# Substitutions in a minibinder against a DUF4160 protein

The target is a DUF4160 domain-containing protein from Phascolarctobacterium.

Target sequence: MKLPKYFLDKIAGYYLYYTKHCVIECMHAHASDRKLTEGGSAKFFVLEDGSTIIQNRGVLNDREILKIQKFIKLHYLEMYEKWAKDSEKGFYGENK

Starting minibinder sequence: MSEAEIIAELRALREEMRQLLAAVSRGEHAEAVRGSFRVLRESKRLKRRAPGNPEVRRLGEEIFDIFSQTLRKLMAQ

Structure prediction before any mutation:
């Protein structure tokens, strides 16, 4: 199954994508080059202000993680538009 | 809540989303950002309460379209 990407290009060497039709998870982004295992891929939850919580670092180093977090902080509205079209839940922690 | 009441609330949310889109043009960006997230969240909550209703689905899609326009306008700022 082809997973939806937030952007066509890689960020810090990795595609950012999400799981379509996930009814139980809030907004998230996986970072992978399509060769990493699930455990080797990074996963971030995205908050309403564009900040992120790292659920899993995978094999990404600190520089790569920081670049991705900064990129998400700048582009999270565009990402949310794509996420919200496919998903029922919103940003991480937005309830109440 | 009846399906008729759900539809009425969705129509009110649609109007509120239209007002938020207009607020972007007036430079009221913080209101537009926070309000648009709230309105969309409420529309999805109501849609789940009447999932088989065609008018509820149509209103939900319309609200999402206006939401997308609002976000795109904000990002163009």

Every structure and outcome described here is a computed prediction, not a measurement.

## 1. F64Y, F67I and L71T

The first mutant combines F64Y, F67I and L71T on the binder's third helix, and is predicted to be deleterious. In the starting design, F64 lies against target A84 and K85, F67 against target Y80, and L71 against target E81. The mutant cannot be placed reliably on the target. Adding hydroxyls and shrinking side chains plausibly spoils this nonpolar face, though no single substitution can be blamed. The starting design remains the parent sequence.

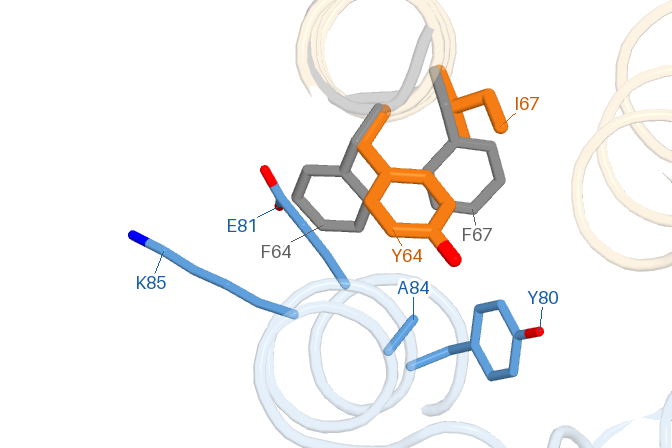
F64Y and F67I, overlaid on the parent's pose near target Y80, E81, A84 and K85, with old side chains in gray, new ones in orange and target residues in blue. In every panel, a dashed line is a polar contact in that particular model; the discussion ignores those that don't recur across predictions.

## 2. F37I

F37I, on the second helix, is predicted to be strongly beneficial. The phenylalanine touches target E48, L77, Y80 and F91. Isoleucine keeps all of these except L77, which binder V33 now meets. The smaller hydrophobic side chain may let the helix settle more comfortably in this background, although so modest a rearrangement hardly explains the size of the gain. This mutant becomes the parent sequence.

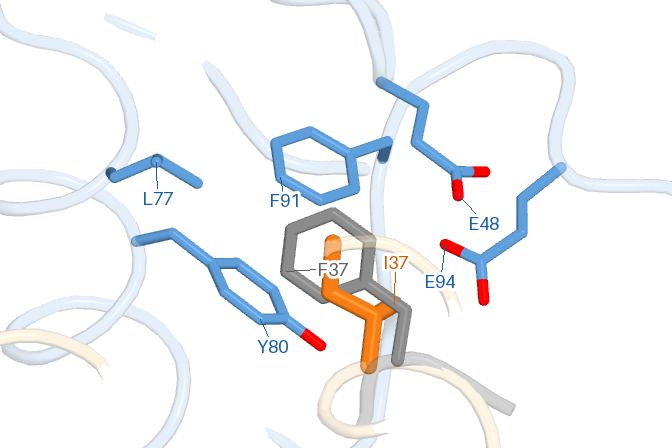
F37I among target E48, L77, Y80, F91 and E94.

## 3. V33E and L40N

Together, V33E and L40N on the second helix are predicted to be strongly deleterious. In the parent, V33 rests on target L77, while L40 only grazes target Y80 and A84. With both made polar, no dependable complex emerges. Either could be responsible on this evidence, and neither is kept.

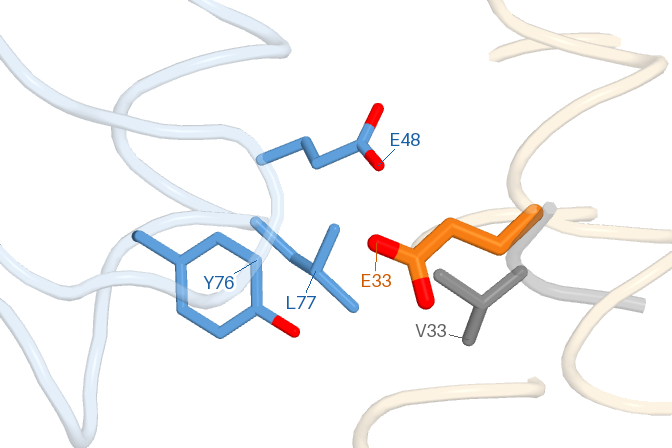
V33E beside target E48, Y76 and L77.

## 4. L40N and G60A

Pairing L40N with G60A is also predicted to be strongly deleterious. Binder G60, on the third helix, has no persistent contact with the target, and the mutant's binding mode is uncertain. Suspicion falls on L40N, near target Y80 and A84, because the previous mutant shares it. The parent sequence stands.

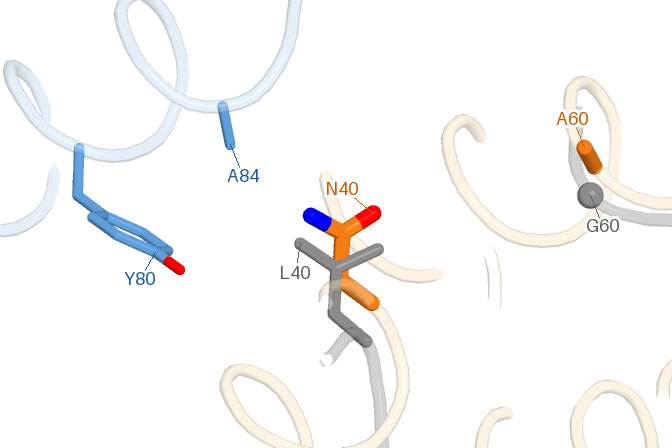
L40N and G60A with target Y80 and A84.

## 5. R48N and M75N

The mutant carrying R48N and M75N is predicted to be strongly deleterious. On the parent's second helix, R48 forms a salt bridge with target E88, and on the third, M75 leans against target E78. Short, neutral asparagine seems a poor replacement for either the charge or the long nonpolar chain. The mutant has no trustworthy placement, and the two effects cannot be separated. Both substitutions are dropped.

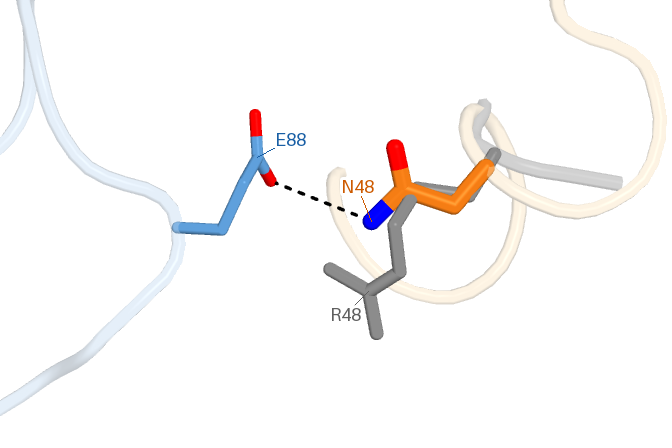
R48N and target E88.

## 6. K44R, F67W and R72K

K44R, F67W and R72K are jointly predicted to be strongly deleterious. Binder K44, on the second helix, hydrogen bonds to the backbone of target A84 and S87. On the third helix, F67 touches target Y80 and R72 pairs with target E81. Each substitution preserves chemical class, yet the complex is no longer well defined, suggesting that shape and reach matter at one or more of these sites. The parent is unchanged.

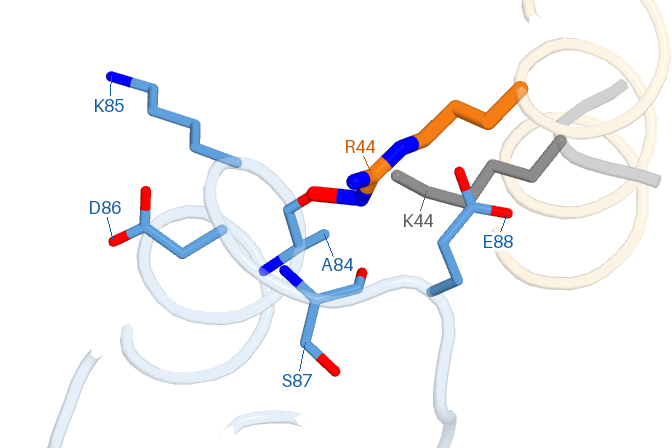
K44R beside target A84, K85, D86, S87 and E88.

## 7. L40N

On its own, L40N is predicted to be strongly deleterious. It leaves no convincing complex, which is enough to account for mutants 3 and 4 without implicating V33E or G60A. The leucine's glancing contact with target Y80 and A84 does not explain such a loss. It may support the binder's own helical packing, or occupy a sheltered spot where an amide would lack hydrogen-bond partners. Leucine stays.

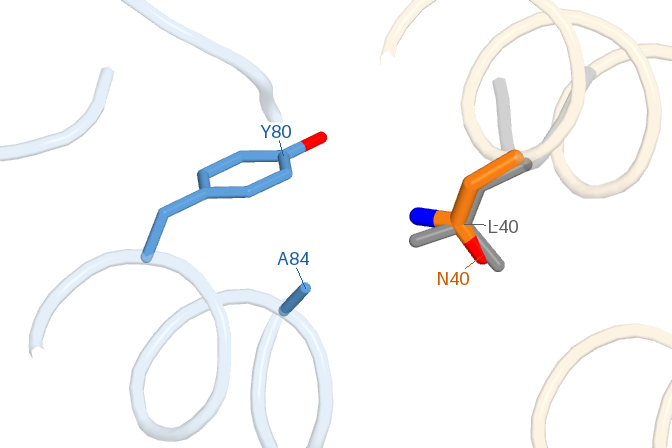
L40N near target Y80 and A84.

## 8. K44R

K44R alone is predicted to be strongly deleterious. Arginine retains lysine's hydrogen bonds to the backbone of target A84 and S87, and still rests against A84. The differences lie elsewhere: binder I37 loses target Y80, binder R48 loses its salt bridge to target E88, and binder R72 approaches the similarly charged target K85. Accommodating the broader guanidinium group apparently shifts the rest of the interface. The parent keeps its lysine.

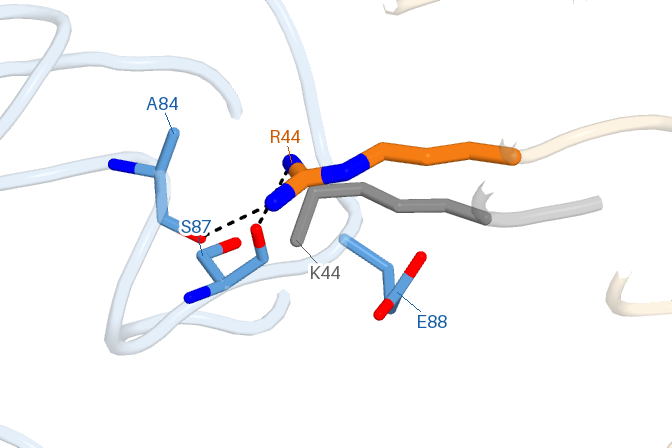
K44R with target A84, S87 and E88.

## 9. R41T, F64L and L71F

The combination of R41T, F64L and L71F is predicted to be strongly deleterious. R41, on the binder's second helix, makes a salt bridge with target E94, despite the nearby positive charge of target K96. Binder F64 covers target A84 and K85, and binder L71 meets target L77 and E81. The mutant's position is unresolved, so the lost charge and the reshaped hydrophobic face both remain possible causes. None of these changes is retained.

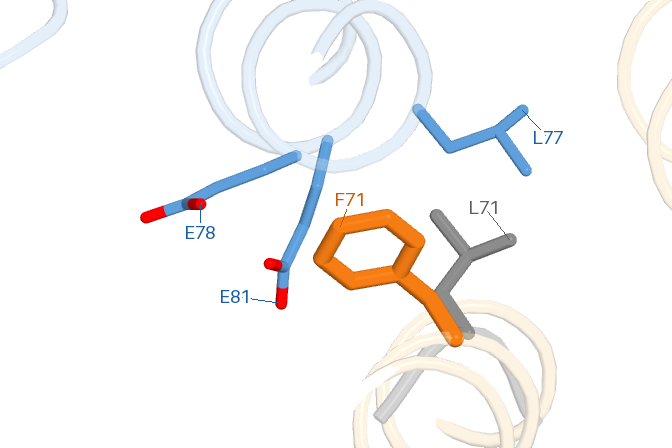
L71F near target L77, E78 and E81.

## 10. F64D

The single substitution F64D is predicted to be strongly deleterious. It replaces the ring lying over target A84 and K85 with a short carboxylate, and no reliable docking results. One might expect aspartate to pair with that lysine, but the target's alanine methyl and lysine methylenes probably call for nonpolar cover, and nearby target E81 could repel an acid. F64 is kept.

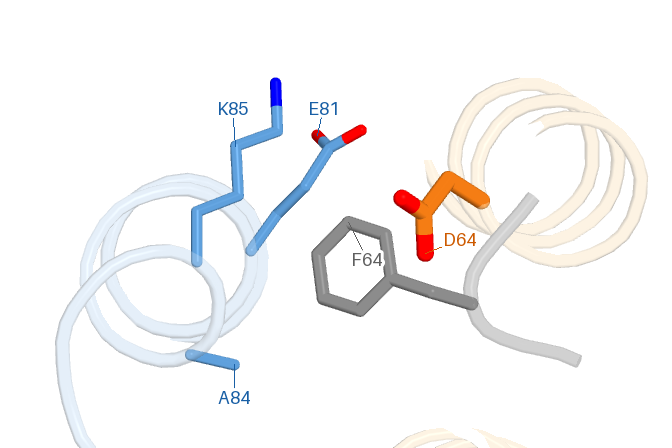
F64D beside target E81, A84 and K85.

## 11. R48Y, F64Y and L71Q

Introducing R48Y, F64Y and L71Q is predicted to be strongly deleterious. The binder gives up the charge that pairs with target E88, and gains polar groups where F64 meets target A84 and K85 and where L71 meets target L77 and E81. Any of these could hurt, and the modelled complex is too uncertain to say which. The parent sequence carries on.

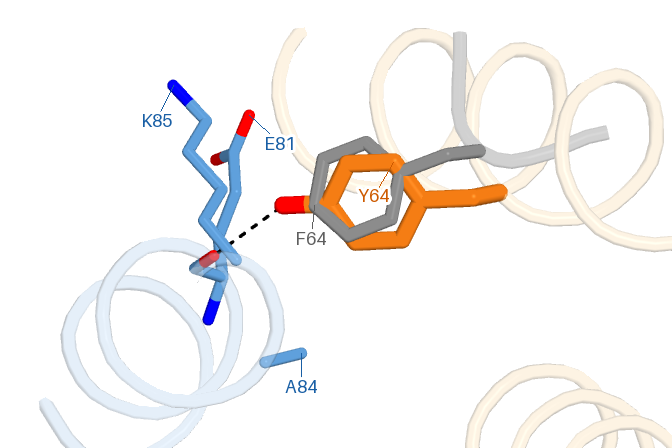
F64Y with target E81, A84 and K85.

## 12. R34N, K44M and R48Y

R34N, K44M and R48Y, all on the second helix, are predicted to be strongly deleterious as a set. Binder R34 has no lasting target contact, but methionine cannot reproduce K44's hydrogen bonds to target A84 and S87, nor tyrosine R48's salt bridge to target E88. Those losses are the likeliest reason that the mutant finds no clear seat on the target. It is set aside.

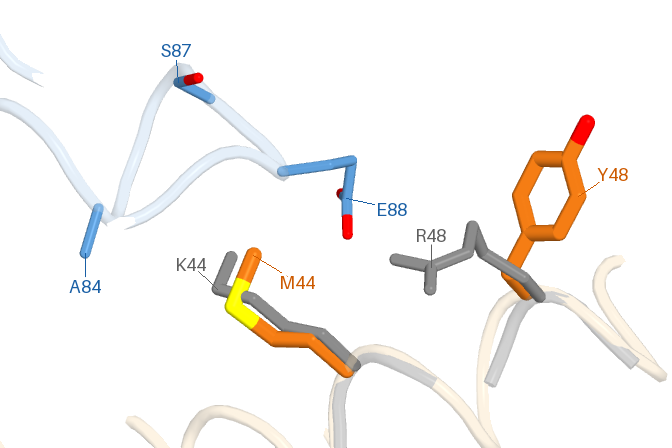
K44M and R48Y, overlaid on the parent's pose near target A84, S87 and E88.

## 13. I37F and G60A

The reversion I37F, accompanied by G60A, is predicted to be deleterious. F37 regains target L77 while keeping target E48, Y80 and F91. Binder M75 also reaches L77, whereas binder V33 and L71 lose it. Since A60, like the glycine, makes no consistent target contact, the ring is the likelier cause, in agreement with mutant 2. The parent retains I37 and G60.

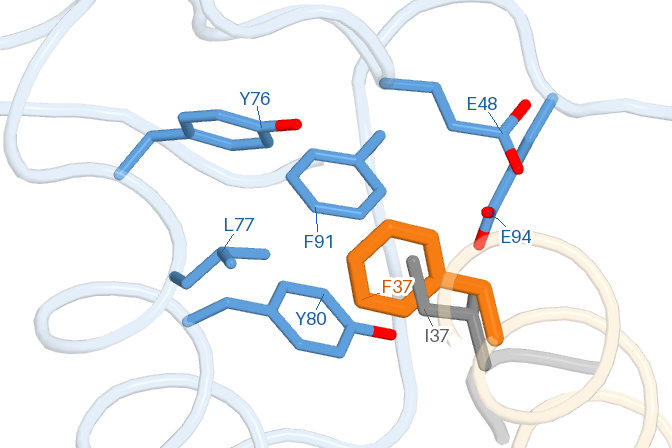
I37F among target E48, Y76, L77, Y80, F91 and E94.

## 14. V33E and R58A

V33E with R58A is predicted to be beneficial. Glutamate preserves valine's contact with target L77 and adds a hydrogen bond to target Y76, while binder M75 replaces binder L71 against L77. Glutamate may suit this spot because its methylenes can lie along the leucine as its carboxylate reaches the tyrosine.

Position 58, on the third helix, has no regular target contact before or after, but removing its charge could still contribute. The result also supports L40N as the problem in mutant 3. Both substitutions enter the parent sequence.

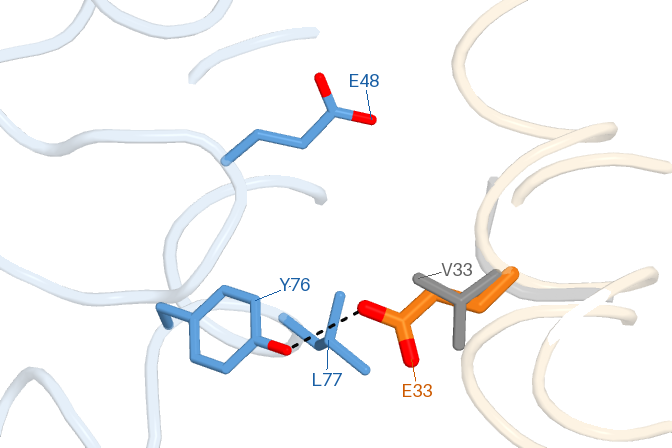
V33E with target E48, Y76 and L77.

## 15. I37F, G60A and F67L

The mutant bearing I37F, G60A and F67L is predicted to be beneficial. F37 again adds target L77 to its contacts with target E48, Y80 and F91. L67 gives up the phenylalanine's contact with Y80 and, like A60, does not steadily engage the target. Binder L40 and L71 now close in on target Y80, and binder F64 extends to target E81.

One reading is that rings at both 37 and 67 crowd Y80, so that shrinking either helps, which would fit mutants 2 and 13. However, F67L is not tested alone, and the background now includes E33 and A58. All three substitutions pass into the parent sequence.

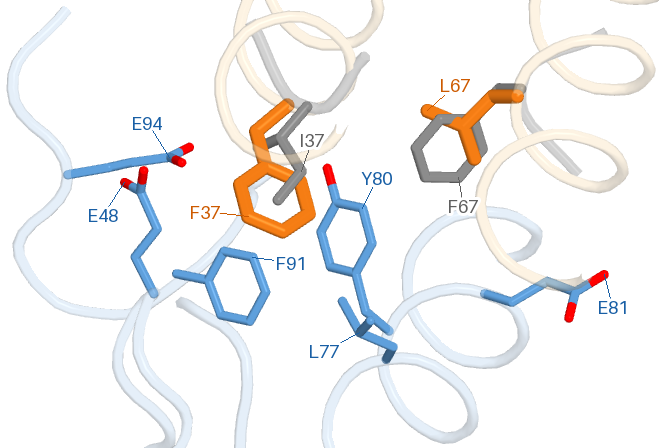
I37F and F67L among target E48, L77, Y80, E81, F91 and E94.

## 16. E33V and K44S

Combining E33V with K44S is predicted to be strongly deleterious. Valine cannot make E33's hydrogen bond to target Y76, and serine is probably too short to reach the backbone of target A84 and S87 as K44 does. The mutant yields no credible arrangement with the target. Earlier parents tolerate V33, so K44S is the stronger suspect, though it is not isolated. Neither is adopted.

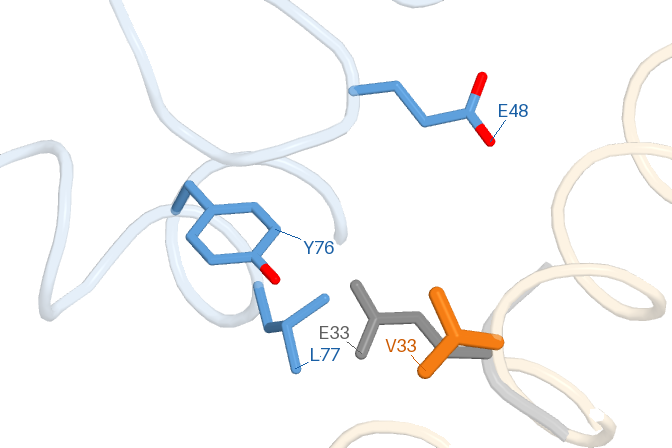
E33V, overlaid on the parent's pose near target E48, Y76 and L77.

## The final design

The best design overall is mutant 15: MSEAEIIAELRALREEMRQLLAAVSRGEHAEAERGSFRVLRESKRLKRRAPGNPEVRALAEEIFDILSQTLRKLMAQ

It differs from the start by V33E, R58A, G60A and F67L, with position 37 back at phenylalanine. Together these changes are predicted to be strongly beneficial, and the interface is modelled with confidence.

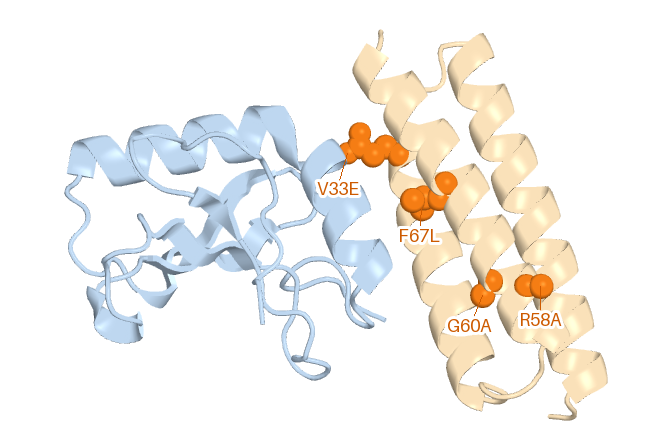
The final complex, with the target in pale blue, the binder in pale orange and side chains that differ from the start as orange spheres.

## What this target wants from a binder

The predictions favor a hydrophobic face, built from the binder's second and third helices, against the target helix bearing L77, Y80 and A84. Binder F37, L40, F64, L71 and M75 supply it. Bulk seems to need balancing around target Y80: isoleucine at 37 does well alongside F67, and phenylalanine alongside L67.

Around that face, the favored design has polar side chains with specific partners. Binder E33 and S68 hydrogen bond to target Y76 and E81, respectively, and binder K44 to the backbone of target A84 and S87. Binder R41, R48 and R72 pair with target E94, E88 and E81, in that order, though none of these arginines is tested alone.

The clearest things to avoid are asparagine at binder position 40, aspartate at 64 and arginine at 44, each predicted to be strongly deleterious by itself. More tentatively, the combined mutants argue against polar residues at 71 and 75, and against removing the positive charges that face the target's glutamates.